# Shaping a nanobody against ribosomal silencing factor RsfS

A binder for this site on the ribosomal silencing factor RsfS has to cover aromatic and aliphatic side chains while accommodating the acidic groups among them. Burying nonpolar surface is generally favorable, but taking water away from a carboxylate is costly unless a polar partner replaces it.

Target sequence: MNKEISSNQLISNIIAGIEKVKGTDITIMDLREVENTVCDYFILCNGSSNTQVSAISGAIQKVVSQAEGRQHPWHVEGEANAEWVLIDYVDVVVHIFQTKIREHYDLEGLWGDAKIINLETNY

Starting nanobody: QLQLVESGGGLVQAGGSMRLSCAASGFTSDYYIGWHRQAPGKQRELVAKILDDSTYYDDSVKGRFTISRDNTKNTVYLQMNSLKVEDTAVYYCAAWNFGGGPPSTYWGQGTQVTVSS

The two are predicted to dock like this:
Amino acid sequence: MNKEISSNQLISNIIAGIEKVKGTDITIMDLREVENTVCDYFILCNGSSNTQVSAISGAIQKVVSQAEGRQHPWHVEGEANAEWVLIDYVDVVVHIFQTKIREHYDLEGLWGDAKIINLETNY
Amino acid sequence: QLQLVESGGGLVQAGGSMRLSCAASGFTSDYYIGWHRQAPGKQRELVAKILDDSTYYDDSVKGRFTISRDNTKNTVYLQMNSLKVEDTAVYYCAAWNFGGGPPSTYWGQGTQVTVSS
């Protein structure tokens, strides 16, 4: 299977999970042309509270696990405090932030050579 | 102060074995450590990674390669068995962190592995 096609399917399922619980500020960072990176994509989004960040994380994992391929994350980090949850799907890494935490760390700035795609939502 | 130094590469016959070492000075336990490889004319690719007790392997090396960590020596190993000509590449040790603090990625200088038929 073409790796790019498989990553696109995974990304679509992740975004569906985010949207189910109304995550905001959804951003795809394409890292494939960035030298010396360790994965292909970051997907960023925001929750308004630790409760919503946790709900986004659970919704992503549920949607992805029930989709074709039945993928599970290799690693999940940050769920106890839910200020910044990371879900590692190896080629795709999901970052779920409370807004102030995202602004502080500025991943888009740190990975400035990435191709950025900002998605609009209808909520 | 944070350093990655690879060793153990060289020439080996197909079907043979080799162990690579990565001395990983100064990295805390929240860093992933892994091996990537780059064959001539190809993009660098993840071979294996380890975080705590959890390991990941690319499908092309599953069952043949084993990653392990010795925390007393701050060293990560890649045991490579049943080597194929297709495994010929420069192997890079990497350490990275996506969460728990500022993201950072560190790379070693690489060690050549050449598998002859």
């Amino acid at each position: 299977m073409n790796k790019e096609i498989s990553s696109n399917q995974l990304i679509s399922n992740i975004i569906a999970g985010i949207e189910k619980v109304k995550g905001t500020d959804i951003t795809i960072m394409d890292l494939r042309e960035v030298e010396n990176t360790v994965c292909d994509y970051f997907i960023l989004c925001n929750g308004s509270s630790n409760t919503q960040v946790s709900a986004i994380s659970g919704a992503i994992q549920k949607v992805v696990s029930q989709a074709e391929g039945r993928q599970h994350p290799w690693h999940v980090e940050g769920e106890a405090n839910a200020e910044w949850v990371l879900i590692d799907y190896v080629d795709v890494v999901v970052h779920i932030f409370q807004t102030k935490i995202r602004e502080h760390y500025d991943l888009e700035g740190l990975w400035g050579d990435a191709k950025i795609i900002n998605l609009e939502t209808n909520y | 102060q944070l350093q990655l130094v690879e060793s153990g590469g060289g020439l080996v016959q197909a079907g043979g074995s080799m162990r690579l070492s990565c001395a990983a000075s100064g990295f805390t336990s929240d860093y992933y450590i892994g091996w990537h490889r780059q064959a001539p004319g190809k993009q660098r690719e993840l071979v294996a990674k380890i975080l705590d007790d959890s390991t990941y392997y690319d499908d092309s090396v599953k069952g043949r390669f084993t990653i392990s960590r010795d925390n007393t020596k701050n060293t990560v190993y890649l045991q490579m068995n049943s080597l194929k000509v297709e495994d010929t590449a420069v192997y890079y040790c990497a350490a990275w962190n996506f969460g728990g603090g500022p993201p950072s990625t560190y790379w070693g200088q690489g060690t050549q592995v050449t598998v002859s038929s």

All structures and effects on binding here are computed estimates, presumably reasonable but never measured. Numbering is sequential along each chain and follows no antibody scheme.

In the starting model, the binder's CDR2 gathered around target W74, while F98 in its CDR3 lay against target V38, F42, L86 and V93. Each variant was made from, and compared with, the best design so far, called the reference.

## 1. G101P

The CDR3 replacement G101P was predicted to be tolerated, leaving the rank about the same. Glycine had only grazed target W84 and Y105, whereas proline rested against Y105. The closer contact brought no evident benefit, and glycine was kept.

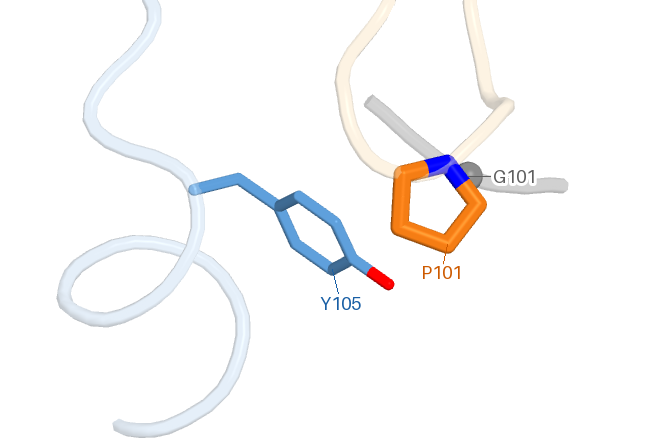
G101P beside target Y105, with the old side chain in gray, the new one in orange and target residues in blue. These views use one predicted model apiece and draw its polar contacts as dashes; only those that persist from model to model count as bonds in the text.

## 2. Y56M/T105L

Y56M/T105L ranked lower and was dropped. Methionine preserved the CDR2 tyrosine's contacts with target W74 and V90, and leucine, like threonine, only brushed the target. Binder F98 gained target W111 but lost L86 and V93, a possibly costly shift that cannot be assigned to either replacement alone.

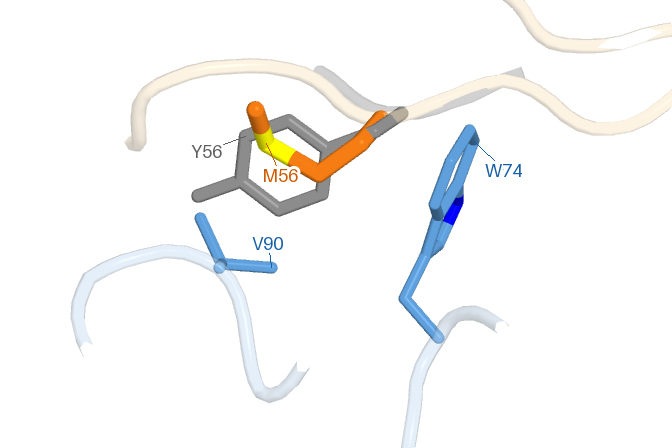
Y56M with target W74 and V90.

## 3. W96Y

W96Y was predicted to be damaging, so the reference stood. The CDR3 tryptophan had leaned on V38 in a target loop. With the smaller, more polar tyrosine, the complex could not be modelled reliably, leaving the structural cause uncertain.

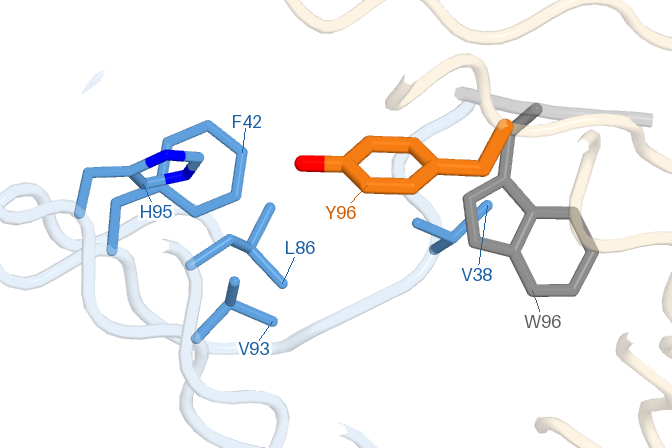
W96Y with target V38, F42, L86, V93 and H95.

## 4. G99R

G99R was expected to enhance affinity and entered the reference. Glycine had scarcely reached target W84 and L86 from CDR3. Arginine lay along target E77 and W84, forming a salt bridge to E77 and a hydrogen bond to the W84 backbone. Pairing that carboxylate probably helped outweigh the lost contacts of binder H36 with target V38 and binder P103 with target L107.

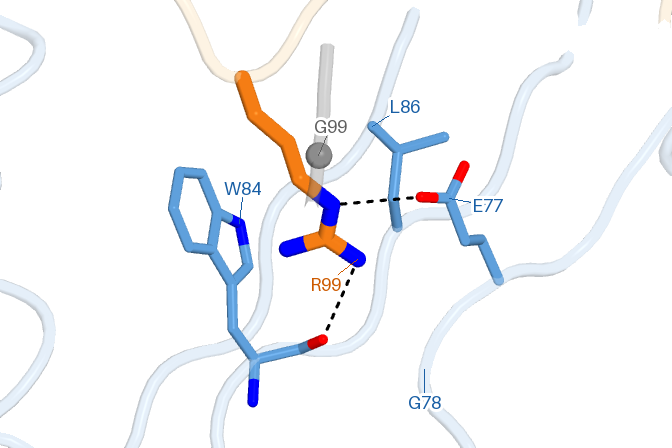
G99R with target E77, G78, W84 and L86.

## 5. W96M

W96M ranked far lower and was discarded. Methionine still touched target V38, but binder F98 lost target V38, C39 and V93, and new contacts from binder H36, P102 and P103 did not compensate. The broad, rigid tryptophan ring may help hold F98 in place.

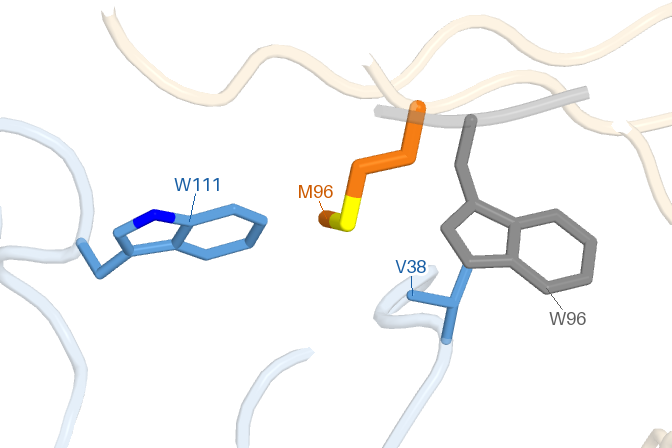
W96M beside target V38 and W111.

## 6. R99D

R99D was expected to reduce affinity, and arginine stayed. Aspartate gave up the interactions with target E77 and W84 and put a negative charge near E77, where repulsion is likely. Binder Y32 also lost its hydrogen bond to target D88.

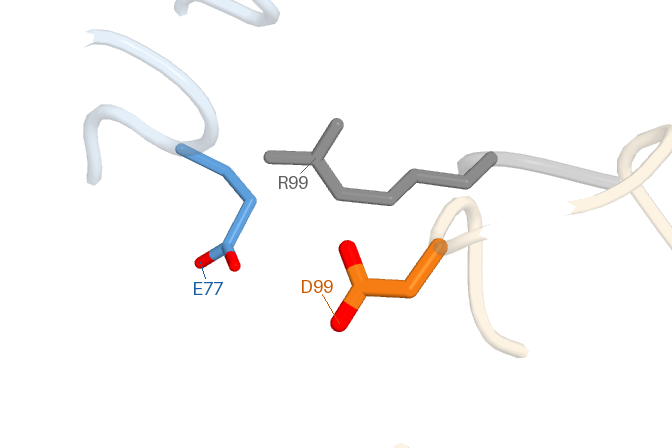
R99D near target E77, with the old binder laid onto the new pose.

## 7. Y32K/P102L

Y32K/P102L ranked higher, and both replacements were carried forward. In CDR1, lysine kept the contact with target W74, added H75 and exchanged tyrosine's hydrogen bond to D88 for a salt bridge to E77. In CDR3, leucine retained proline's contact with target L110 but not W111.

Binder H36, K49 and F98 also gained contacts with target V38, V90 and W111, respectively. The contributions of the two replacements could not be separated.

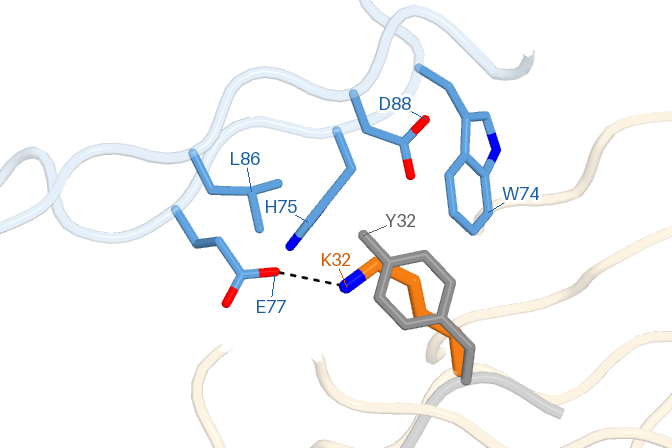
Y32K with target W74, H75, E77, L86 and D88.

## 8. L51K

L51K left the rank essentially unchanged and was not adopted. Lysine lay against target W74 and H75 as the CDR2 leucine had, suggesting that its methylene chain could supply similar nonpolar surface.

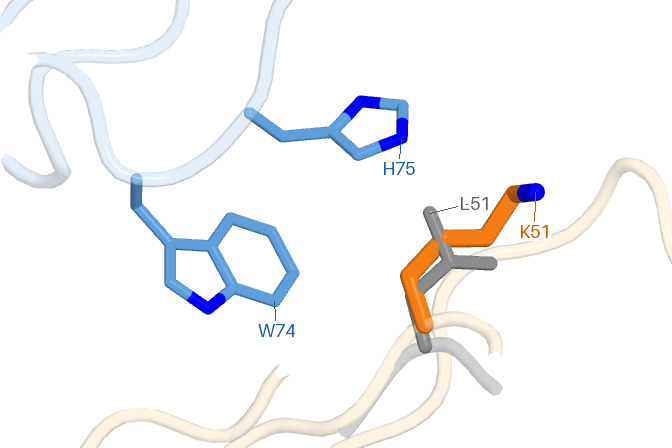
L51K beside target W74 and H75.

## 9. F98Y

F98Y was predicted to be severely damaging and was rejected. Tyrosine kept the contacts with target V38, C39, F42, L86 and V93, losing only W111. That difference hardly explains so large a fall, but burying a hydroxyl among these nonpolar side chains may have been costly.

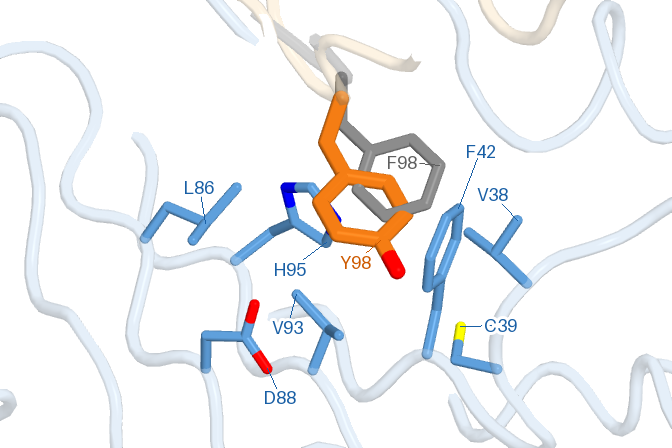
F98Y with target V38, C39, F42, L86, D88, V93 and H95.

## 10. F98Q

With F98Q, the design ranked far below the reference. Of phenylalanine's target partners, glutamine retained only V93, and a new salt bridge from binder K32 to target D88 did not rescue it. A polar amide seems a poor substitute for the ring in this hydrophobic patch.

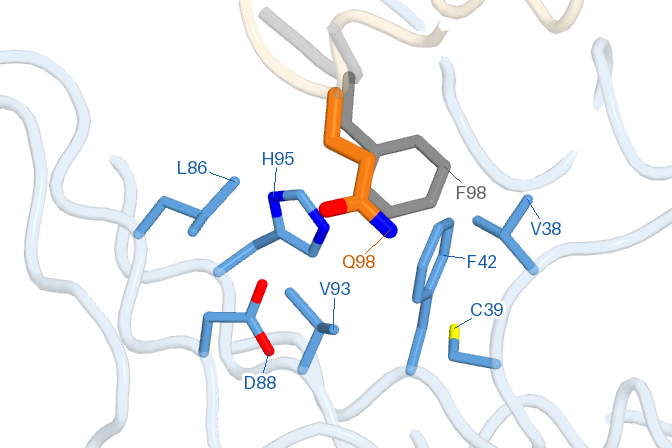
F98Q with target V38, C39, F42, L86, D88, V93 and H95.

## 11. T105F

T105F was expected to reduce affinity sharply, so threonine remained. Where threonine had skimmed target N36 and V38, phenylalanine pressed against both, as well as T37 and W111. However, binder F98 lost target W111 and binder L102 lost target L110. The bulky ring may have gained its contacts at the expense of the rest of CDR3.

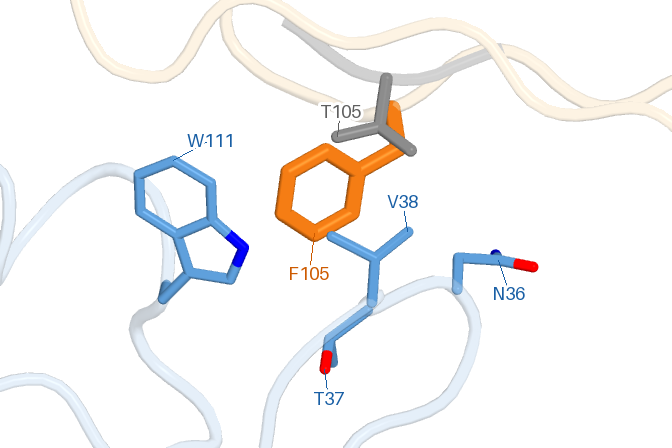
T105F with target N36, T37, V38 and W111.

## 12. F98I

F98I ranked far lower and was set aside. Isoleucine met target W84, L86 and H95, abandoning most of phenylalanine's patch. Binder framework residues H36 and W107 lost target V38, and binder R44 lost its hydrogen bond to target N36. Hydrophobicity alone was apparently insufficient without the flat ring.

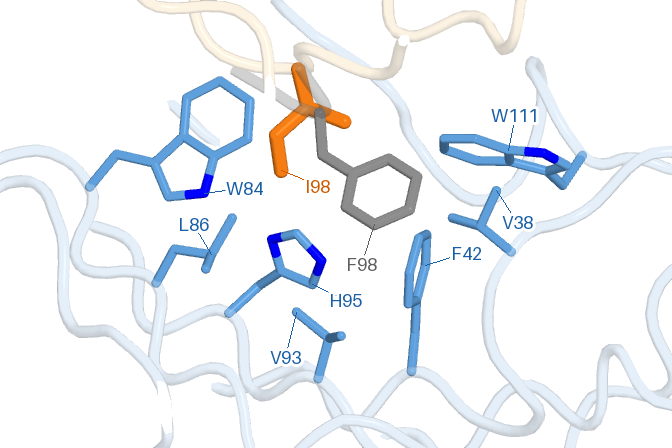
F98I with target V38, F42, W84, L86, V93, H95 and W111.

## 13. P103D

P103D was predicted to be tolerated but did not displace the reference. Neither residue held a steady contact with the target, so the charge could probably remain solvated. Nearby gains and losses may have balanced: binder G100 and L102 made backbone hydrogen bonds to target W111 and L110, while packing was lost between binder R99 and target E77 and between L102 and L110.

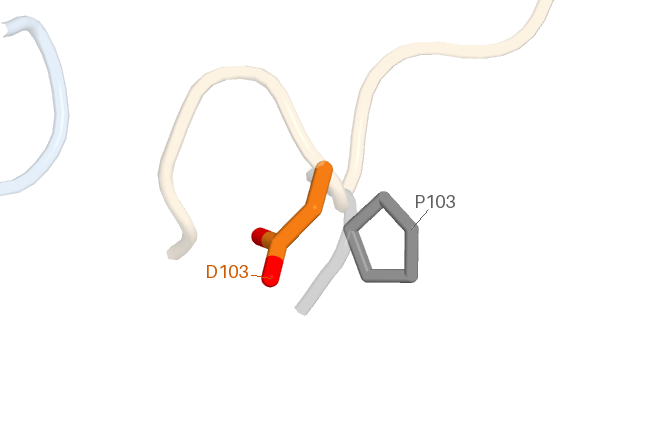
P103D, with no target residue close enough to be drawn.

## 14. I50L/Y56F

The CDR2 pair I50L/Y56F ranked far lower and was not kept. Isoleucine had been marginal to target W74, while tyrosine had covered W74 and V90. No dependable pose emerged, so the effects of altered branching and a missing hydroxyl could not be distinguished.

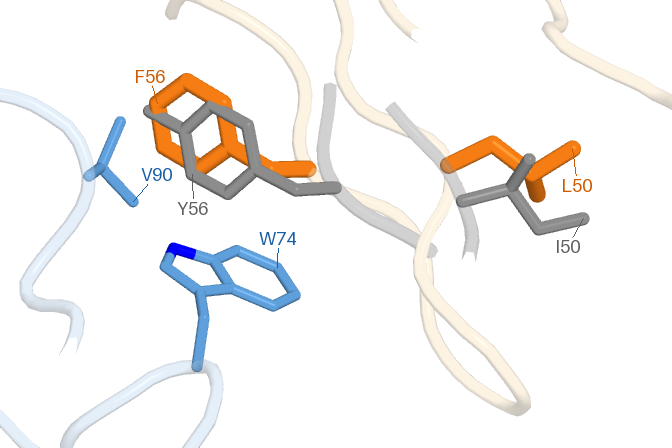
I50L and Y56F with target W74 and V90.

## 15. W96I/R99L

W96I/R99L was predicted to be highly damaging, and the reference held. It removed both the indole on target V38 and the charge paired with target E77. Either loss could have mattered, but the modelled complex was too uncertain to interpret.

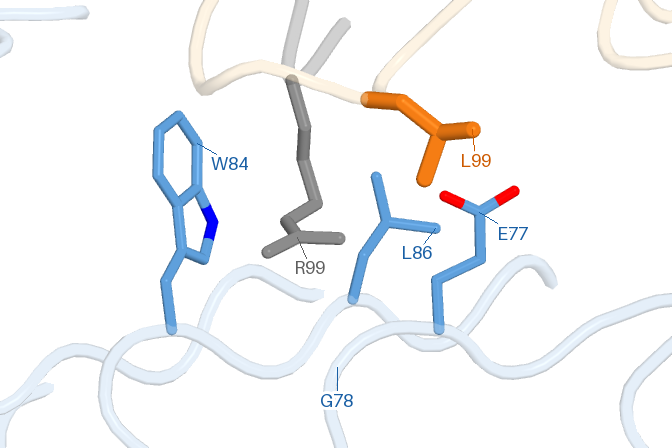
R99L with target E77, G78, W84 and L86.

## 16. K49D/T55G

A large loss of affinity was expected for K49D/T55G, which was discarded. In the reference, binder K49 paired with target D88, and binder T55 made a backbone hydrogen bond to target W74. The variant docked differently, with aspartate bridging to target R32 near the like-charged E4, and glycine just reaching target E33. Charge reversal beside D88, a more flexible CDR2, or both may have disfavored the original pose.

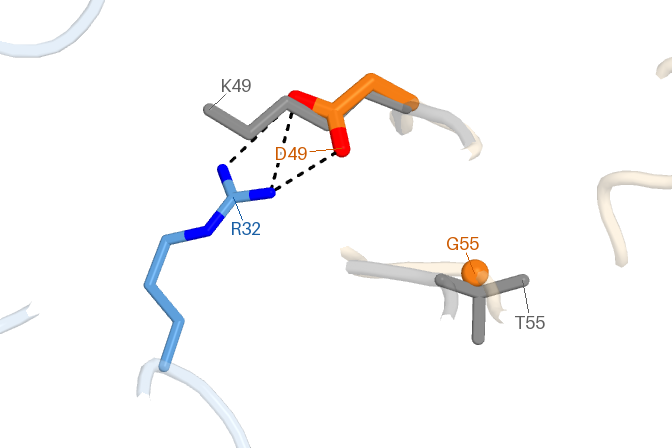
K49D and T55G with target R32, the old binder laid onto the new pose.

## 17. K32V

K32V was predicted to be advantageous, and this variant became the reference. Valine kept target W74 but gave up H75 and the salt bridge to E77, while binder F98 lost target W111. These losses do not explain the gain. Possibly a compact side chain cost less to bury than lysine, with binder R99 already serving E77.

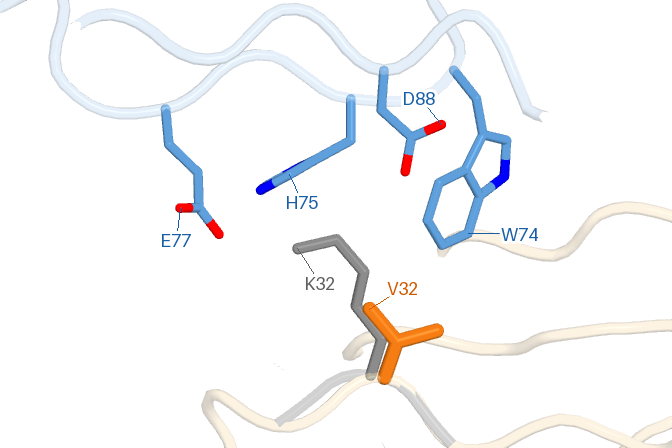
K32V with target W74, H75, E77 and D88.

## 18. T55M/W96L

T55M/W96L ranked far lower and was dropped. The replaced residues had provided a backbone hydrogen bond to target W74 and a ring against target V38, and the variant could not be placed with confidence. The fall matched other losses of binder W96, although T55M may have contributed.

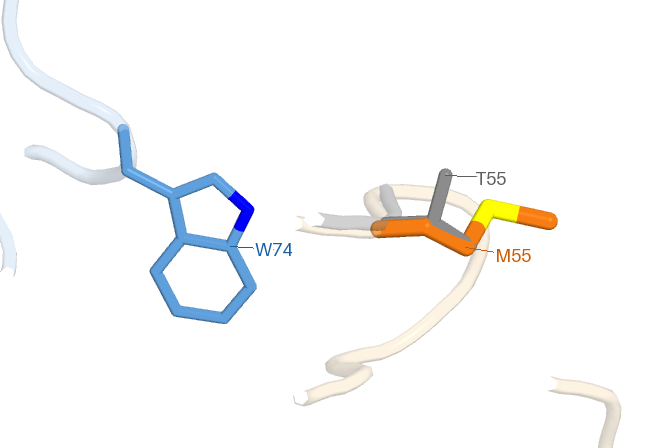
T55M beside target W74.

## 19. L102D

L102D ranked about level with the reference, which was retained. Aspartate lost leucine's contact with target L110 and found no stable partner. Binder P103 took over L110 and binder F98 regained target W111, suggesting that CDR3 could compensate.

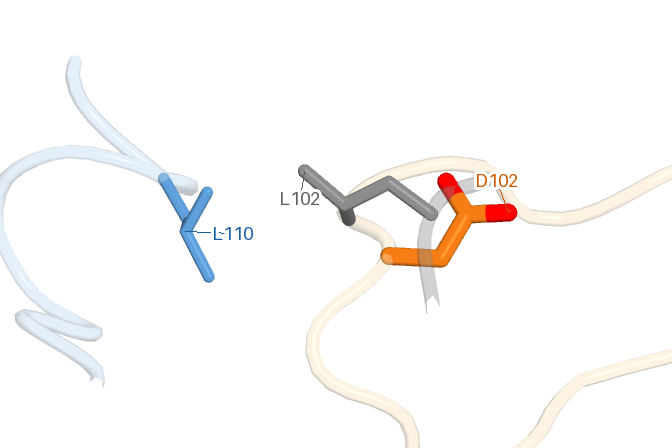
L102D with target L110.

## The resulting design

The best design was variant 17, which carried Y32V/G99R/P102L relative to the start. It ranked far higher than the starting nanobody, and its interface was predicted with confidence.

Final sequence: QLQLVESGGGLVQAGGSMRLSCAASGFTSDYVIGWHRQAPGKQRELVAKILDDSTYYDDSVKGRFTISRDNTKNTVYLQMNSLKVEDTAVYYCAAWNFRGGLPSTYWGQGTQVTVSS

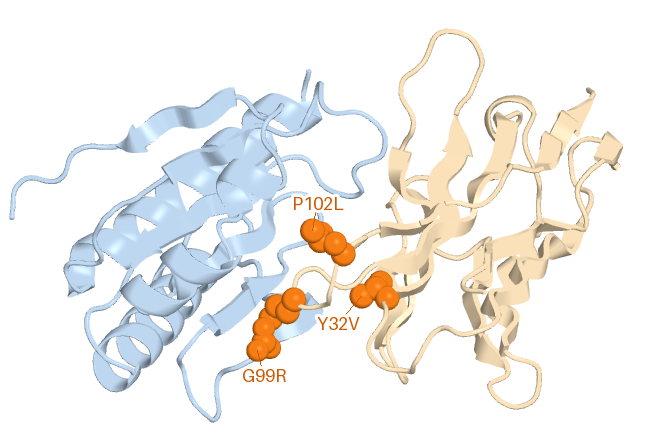
The whole final complex, with the target in pale blue, the binder in pale orange and the side chains that differ from the start as orange spheres.

## What this target wants from a binder

The predictions favored phenylalanine at binder position 98, against target V38, C39, F42, L86 and V93, with tryptophan at binder position 96 beside V38. Every variant that altered either ranked lower. Binder framework residues H36, R44 and W107 completed the contact with the target loop bearing N36 and V38.

The acidic groups were best met by binder R99 at target E77 and binder K49 at target D88, although K49 was changed only in a pair. Around target W74, the preferred design placed a small nonpolar V32, the aliphatic chain of L51, the ring of Y56 and a backbone hydrogen bond from T55. Binder positions 101 to 103 were more permissive.

The predictions argued against acidic residues facing the target's carboxylates, polar or branched substitutes for binder F98, and a bulky ring at binder position 105. Additional contacts alone did not ensure higher predicted affinity.